Side-chain swaps in a nanobody against Cfa-acyl carrier protein

The target is the bacterial Cfa-acyl carrier protein: MKNIENTIIGILIDDLFIGIPRSEIETDINMRDGLGLDSLGFSELRAQCEYAFNIKIEDEYFTPQYFDSIQTLTKLTSELILESNKQGENQ

The starting binder is a nanobody: QLQLVESGGGLVQAGGSLRLSCTASGSNYPMGWFRQGPGKEREFVAVINSRGTFTYYVDSVKGRFTISRDNAKNTLYLQMNSLKSEDTAVYYCAAARSMSLRSFAYWGKGTRVTVSS

Predicted starting complex, target first:
């Protein structure tokens, strides 16, 4: 969870250039209104999470609820990682 | 100030291909291509992040256009294949301070692409 959260924060700072100091980023605020992401920013965040964690974020998860905050995205990412591991074990 | 200079525009028949280039005078910015057709507002075409690891396209050019960059040469490219008459426009190279469509702050003068039927 902390490693996932730190990776997402790194994507926001180093890839999206959100312009907010790391010490001021609140992980429970809305990313659109609080961190300034628009549709382009969310599209890159989705792609970078898929790459960083070797997961697929299907369209059904690409929603305001799952992408609300760093915390909600961290939780989704953790669940998708676990699902990916279970599929590998059953196949 | 960051200077952006486009090249590679011209006249091409429908179905043809053309490659646009844009030379930047510095820094690794997110970069993109916009276009303005006759009587139309300027519209987004494609964007690439500063490292070149993420690209995003307007739906009307997906599968036909490819944005890329060579950071060693400070050069942005747009490969345009399967060109259509509606692709006729002045194409602008642009750079942004962040990965946001509202953050494009630096613009070239544009290069003209005309697609004939």
């Amino acid at each position: 969870m902390k490693n996932i959260e730190n990776t997402i924060i790194g994507i926001l700072i180093d890839d999206l250039f959100i312009g907010i100091p790391r010490s001021e980023i609140e992980t429970d605020i809305n990313m659109r209104d609080g961190l300034g992401l628009d549709s382009l920013g969310f599209s890159e965040l989705r792609a970078q999470c898929e790459y960083a964690f070797n997961i697929k974020i299907e369209d059904e998860y690409f929603t305001p609820q799952y992408f609300d905050s760093i915390q909600t995205l961290t939780k989704l990412t953790s669940e998708l990682i676990l699902e990916s591991n279970k599929q590998g074990e059953n196949q | 100030q960051l200077q952006l200079v486009e090249s590679g525009g011209g006249l091409v028949q429908a179905g043809g291909s053309l490659r646009l280039s844009c030379t930047a005078s510095g820094s690794n910015y997110p970069m993109g291509w916009f276009r303005q057709g006759p009587g139309k507002e300027r519209e987004f075409v494609a964007v690439i992040n500063s490292r070149g690891t993420f690209t995003y396209y307007v739906d009307s050019v997906k599968g036909r256009f490819t944005i890329s960059r060579d950071n060693a040469k400070n050069t942005l490219y747009l490969q345009m294949n399967s060109l259509k008459s509606e692709d006729t426009a002045v194409y602008y190279c642009a750079a942004a301070r962040s990965m946001s469509l509202r953050s494009f702050a630096y613009w070239g003068k544009g290069t003209r692409v005309t697609v004939s039927s």

With each chain numbered sequentially, the site combines the target's hydrophobic Leu16, Phe17 and Leu40 with its acidic Asp15, Asp38 and Glu44. Binder Pro30, Ser50 and Ser98 lie against target Phe17, while binder Met99 reaches across target Leu16, Leu40 and Glu44. Binder Val47, Phe54, Tyr56 and Leu101 cover the target's helical stretch from Leu40 to Ala47. Polar contacts link binder Asn49 to target Glu44, binder Arg51 to target Asp15, and binder residues 100 to 102 to target Asp38.

Both the structures and the binding outcomes are computational predictions, not experimental measurements. Each round makes one swap in the baseline, the best design so far, and a swap carries forward only if it gives a new baseline.

What does p.Met99Leu do to the starting design? It is expected to reduce affinity greatly. Met99 forms a backbone-to-backbone hydrogen bond with target Leu16 and packs against target Leu16, Leu40 and Glu44, whereas the leucine variant cannot be placed reliably on the target. Leucine is also hydrophobic, so the site may need methionine's longer, unbranched shape.

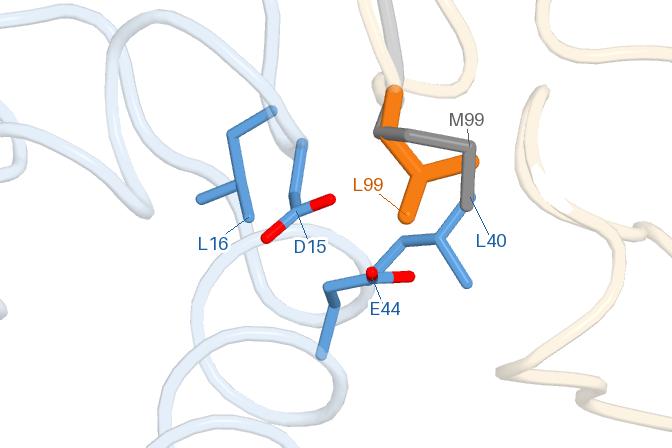
The p.Met99Leu swap, with the old side chain gray, the new one orange, and target Asp15, Leu16, Leu40 and Glu44 blue. Dashes in these pictures mark polar contacts in a single prediction; a bond that most other predictions lack is treated as absent in the text.

How does the design fare with p.Arg97Thr? It is expected to be a stronger binder and becomes the baseline. Arginine and the smaller, uncharged threonine both only graze target Phe17, so the contacts do not explain the gain.

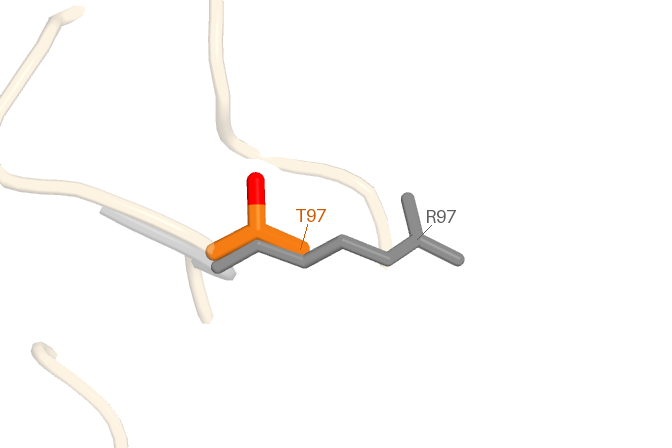
The p.Arg97Thr swap, with no target residue near enough to draw.

What follows from p.Arg51His? This swap is expected to reduce affinity. Arg51 makes a salt bridge with target Asp15, which histidine scarcely reaches. Being shorter and mostly neutral, histidine is probably a poor substitute beside this carboxylate.

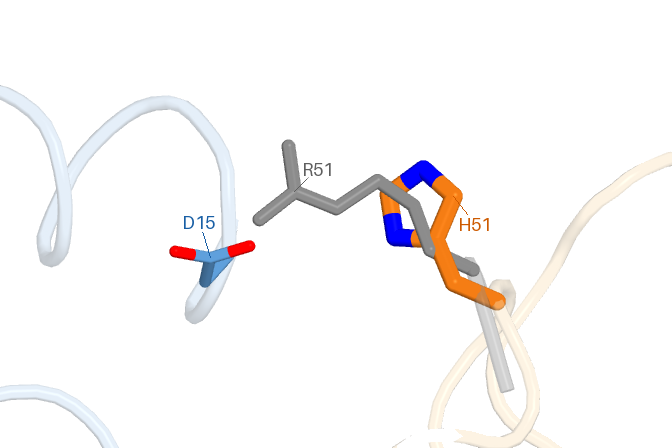
The p.Arg51His swap beside target Asp15.

What happens when p.Leu101Ile exchanges one isomer for another? The variant is expected to be a weaker binder. Leu101 rests against target Leu40 and hydrogen-bonds through its backbone to target Asp38; with isoleucine, the binding arrangement is uncertain. Branching next to the backbone may suit this loop poorly.

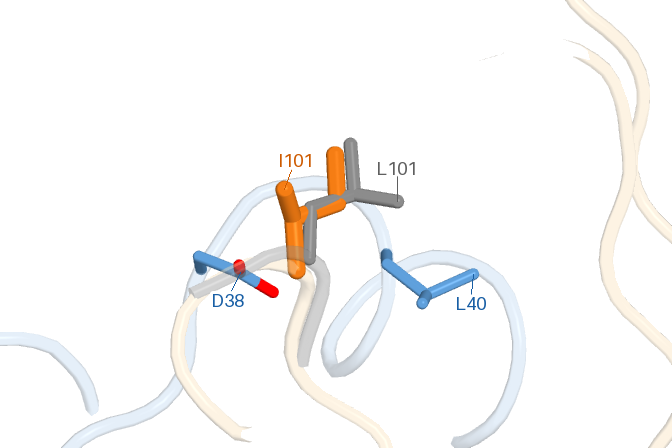
The p.Leu101Ile swap with target Asp38 and Leu40.

How does the neighboring swap p.Ser100Gly turn out? It is expected to reduce affinity sharply. Ser100 hydrogen-bonds to target Asp38, and the glycine variant yields no dependable model of the complex. Glycine both removes the side chain and frees the backbone, and either change could matter.

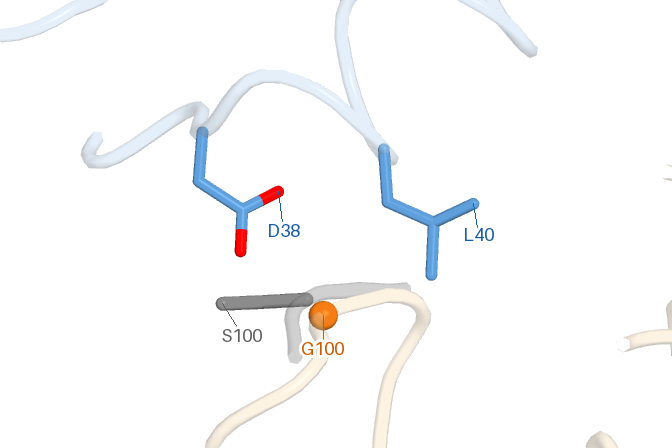
The p.Ser100Gly swap with target Asp38 and Leu40.

And what of p.Arg102Gly, further along the loop? Affinity is expected to stay about the same, so the baseline stands. Although Arg102 forms a salt bridge with target Asp38 in the starting design, it only brushes that residue in the current baseline, as does glycine. There seems to be little to lose.

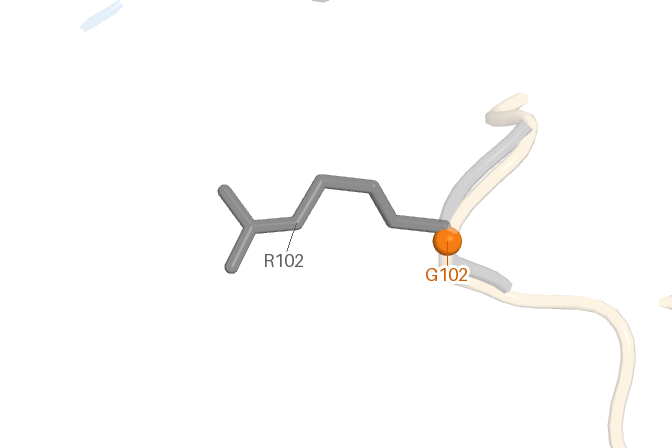
The p.Arg102Gly swap, with no target residue close enough to show.

What is the effect of p.Ser50Val? It is expected to enhance affinity, and Val50 joins Thr97 in the baseline. Both serine and valine lie against target Phe17. Valine's nonpolar methyl groups plausibly suit the aromatic ring better than serine's hydroxyl does.

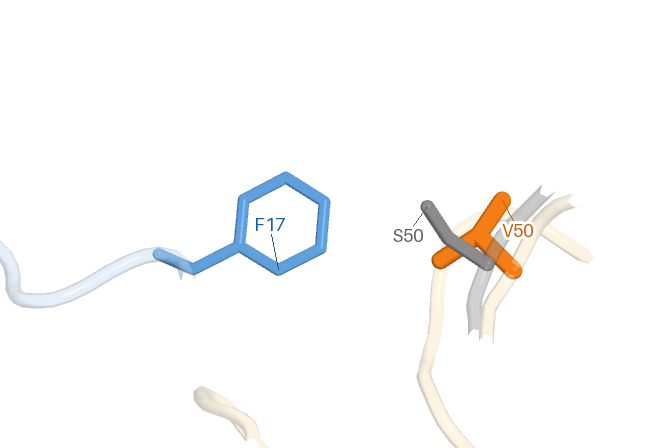
The p.Ser50Val swap beside target Phe17.

Where does p.Ser103Gly leave the design? A stronger binder is expected, and the swap is kept. Neither residue has a consistent contact with the target. Elsewhere, binder Ser100 loses its hydrogen bond to target Asp38, binder Leu101 its packing against target Leu40, and binder Arg102 a hydrogen bond to the backbone of target Gly36. These losses do not account for the gain, though they suggest that the loop settles differently.

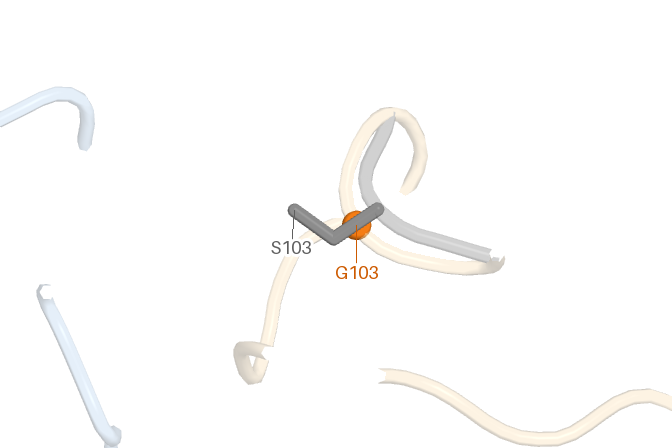
The p.Ser103Gly swap, with no target residue within drawing range.

What comes of introducing a charge with p.Met99Lys? The variant is expected to be a far weaker binder. Methionine's backbone bond to target Leu16 and its packing across target Leu16, Leu40 and Glu44 give way to a complex that cannot be modeled with confidence. Lysine is long and unbranched, but its charge probably sits poorly among the leucines despite the nearby glutamate. With the leucine round, this suggests that both shape and nonpolar character matter.

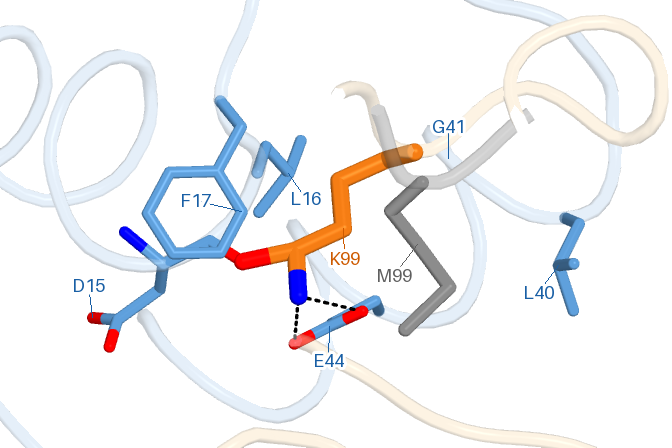
The p.Met99Lys swap with target Asp15, Leu16, Phe17, Leu40, Gly41 and Glu44.

How does the baseline respond to p.Val47Trp? The swap is expected to reduce affinity substantially. Val47 sits against target Leu40, and no trustworthy placement emerges for the tryptophan variant. The large indole ring may crowd a space that valine already fills.

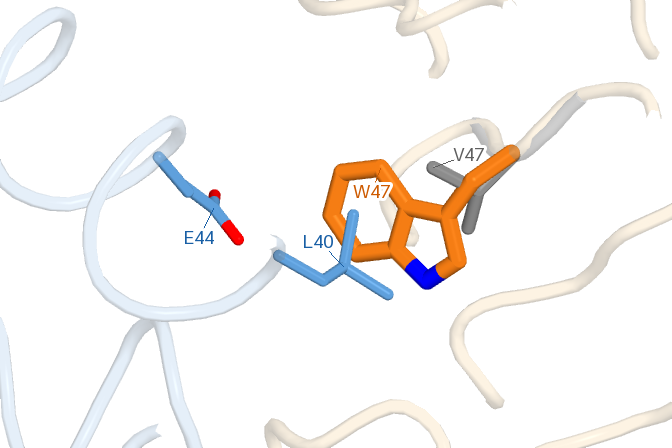
The p.Val47Trp variant laid onto the earlier design's pose, with target Leu40 and Glu44.

What does p.Ser98His bring? It is expected to leave affinity essentially unchanged and is not adopted. Histidine lies against target Phe17 just as serine does, so the position appears to accommodate a ring without benefiting from it.

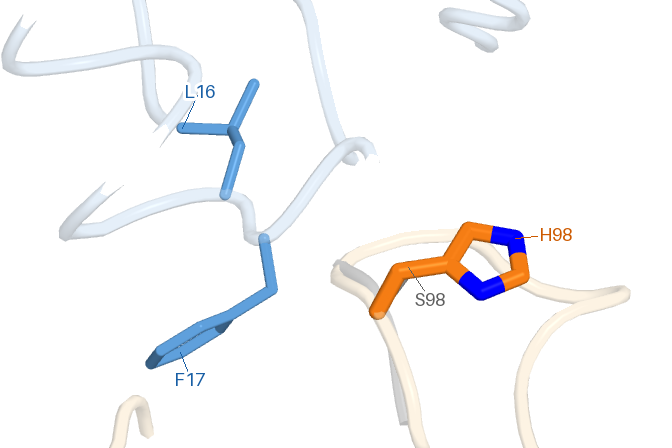
The p.Ser98His swap with target Leu16 and Phe17.

How does p.Leu101Met compare with the baseline? It is expected to bind about as well, and leucine stays. Methionine preserves the backbone hydrogen bond to target Asp38 and restores packing against target Leu40, with no clear benefit. Its tolerance fits the idea that isoleucine's difficulty is branching close to the backbone.

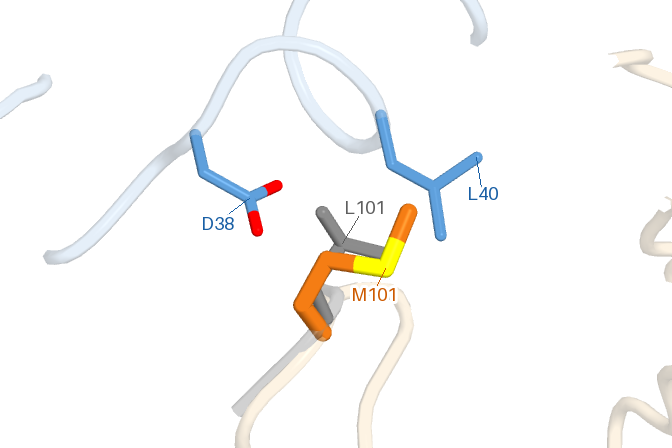
The p.Leu101Met swap with target Asp38 and Leu40.

What results from p.Ser98Arg? This swap is expected to enhance affinity and enters the baseline alongside Thr97, Val50 and Gly103. Arginine packs against target Phe17, as serine and histidine do, so that contact alone does not explain the difference. Its long chain may cover the ring better, or its positive charge may complement the acidic target.

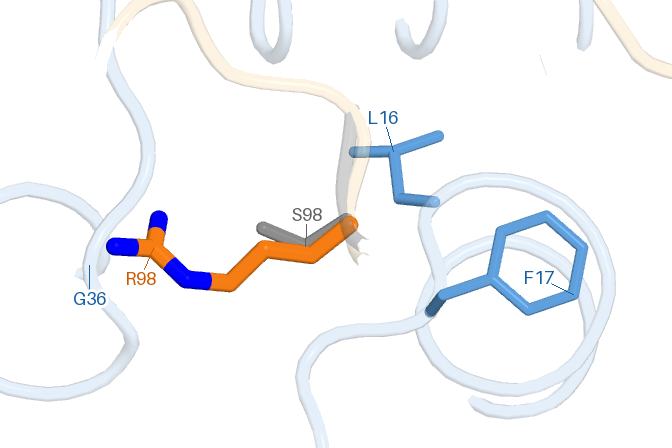
The p.Ser98Arg swap with target Leu16, Phe17 and Gly36.

What is the outcome of p.Ala105Val? Little change in affinity is expected, so alanine remains. Neither side chain engages the target steadily. Binder Arg98 gains a hydrogen bond to the backbone of target Leu35, showing that an added contact need not improve the prediction.

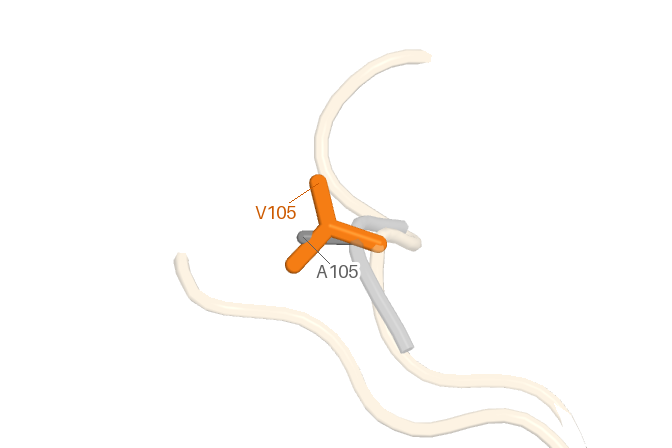
The p.Ala105Val swap, with no target residue near enough to appear.

How does p.Ser100Gly fare on the present baseline? Again it is expected to give a much weaker binder. Ser100 now only skims target Asp38 and Leu40, yet the glycine variant still has no reliable binding arrangement. Loss of the earlier hydrogen bond cannot explain both rounds; more likely, serine helps the loop hold its shape.

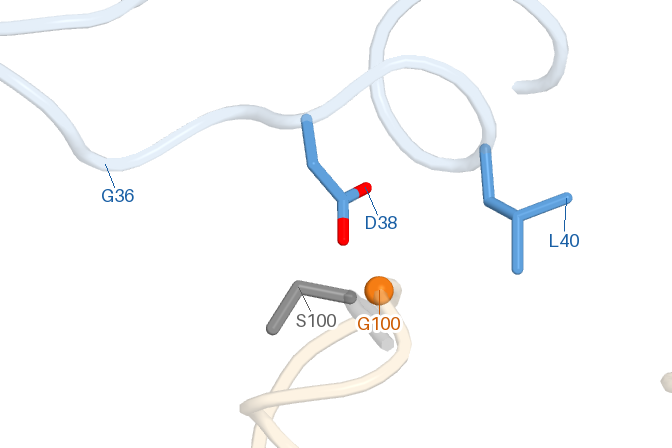
The p.Ser100Gly swap with target Gly36, Asp38 and Leu40.

What happens in a different loop with p.Asn28Gly? Expected affinity is much the same, and the swap is set aside. Neither asparagine nor glycine keeps in contact with the target, consistent with a position that contributes little to the interface.

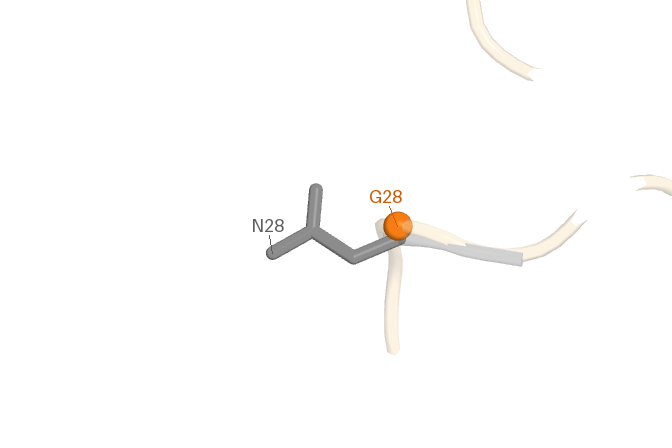
The p.Asn28Gly swap, with no target residue close enough to draw.

What does p.Arg102Ser do? The variant is expected to be a comparable binder, leaving the baseline as it is. Both residues make only glancing contact with target Asp38. As in the glycine round at this position, the positive charge appears dispensable.

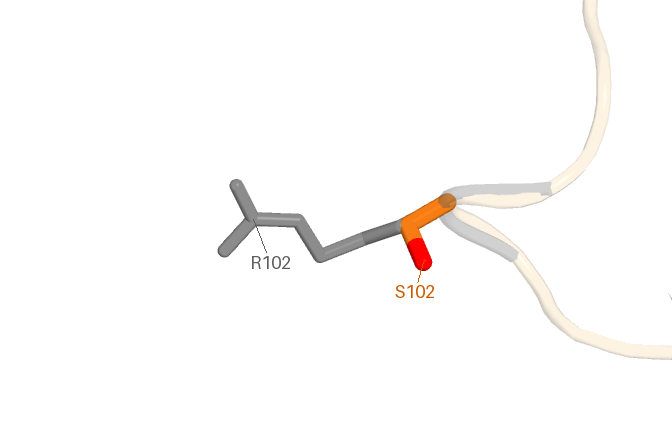
The p.Arg102Ser swap, with no target residue in drawing range.

How does the design take p.Phe54Leu? The swap is expected to reduce affinity by a wide margin. Phe54 spans target Ser43, Glu44 and Ala47, but leucine retains only Ala47. Binder Tyr56 gains a hydrogen bond and packing with target Glu44, and binder Leu101 regains target Leu40, yet these apparently cannot replace a broad ring lying along the helix.

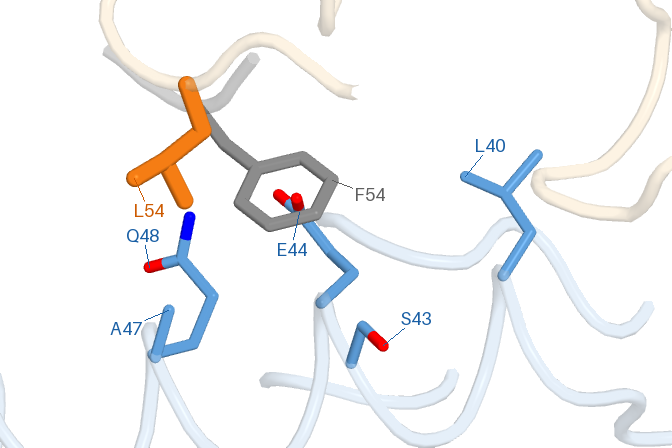
The p.Phe54Leu swap with target Leu40, Ser43, Glu44, Ala47 and Gln48.

What about p.Phe54Pro at the same position? A far weaker binder is expected. Proline holds none of phenylalanine's contacts with target Ser43, Glu44 and Ala47. Binder Arg51 gains a hydrogen bond to target Gln48, and binder Thr55 bonds to and packs against target Glu44, but the lost aromatic surface probably matters more. Proline may also distort the loop.

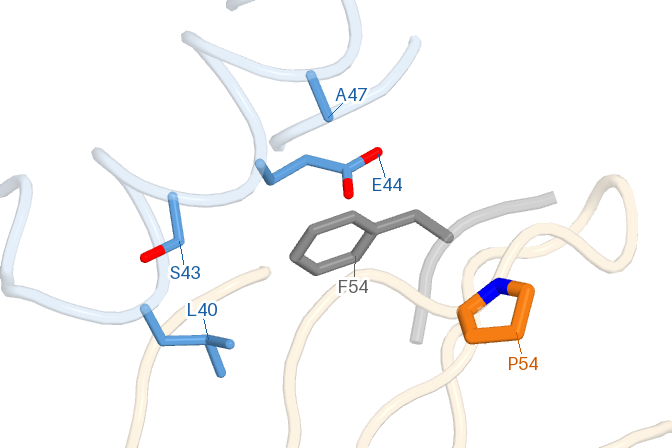
The p.Phe54Pro swap with target Leu40, Ser43, Glu44 and Ala47.

The best design overall carries p.Ser50Val, p.Arg97Thr, p.Ser98Arg and p.Ser103Gly. It is expected to be a much stronger binder than the starting nanobody, although confidence in its modeled interface is moderate.

Its sequence is: QLQLVESGGGLVQAGGSLRLSCTASGSNYPMGWFRQGPGKEREFVAVINVRGTFTYYVDSVKGRFTISRDNAKNTLYLQMNSLKSEDTAVYYCAAATRMSLRGFAYWGKGTRVTVSS

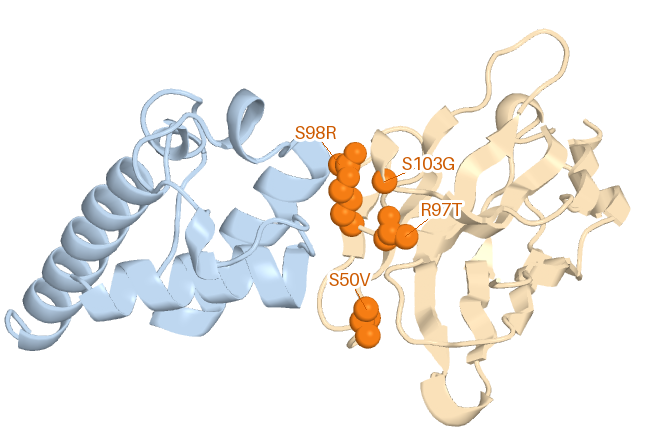
The whole final complex, with the target pale blue, the binder pale orange and the side chains that differ from the start as orange spheres.

The predictions favor a binder that covers this target's hydrophobic residues with closely fitting side chains. Binder position 99 calls for flexible, nonpolar methionine across target Leu16 and Leu40, position 54 for an aromatic ring along target Ser43, Glu44 and Ala47, and position 47 for a compact residue such as valine beside target Leu40. Around target Phe17, the models prefer binder Val50 and Arg98. Near target Asp38, they favor binder Ser100, with leucine or methionine at 101 supplying a backbone hydrogen bond. Binder Pro30, Asn49 and Tyr56 also contact the target but are never varied, while Thr97 and Gly103 help for reasons the contacts leave open.

The predictions argue against leucine or lysine at binder position 99, leucine or proline at 54, tryptophan at 47, glycine at 100 and, less strongly, isoleucine at 101. They also prefer arginine to histidine at 51, although its salt bridge is not among the final design's contacts. Throughout, preserving the central packing and the apparent shape of the loop seems to count for more than adding hydrogen bonds nearby.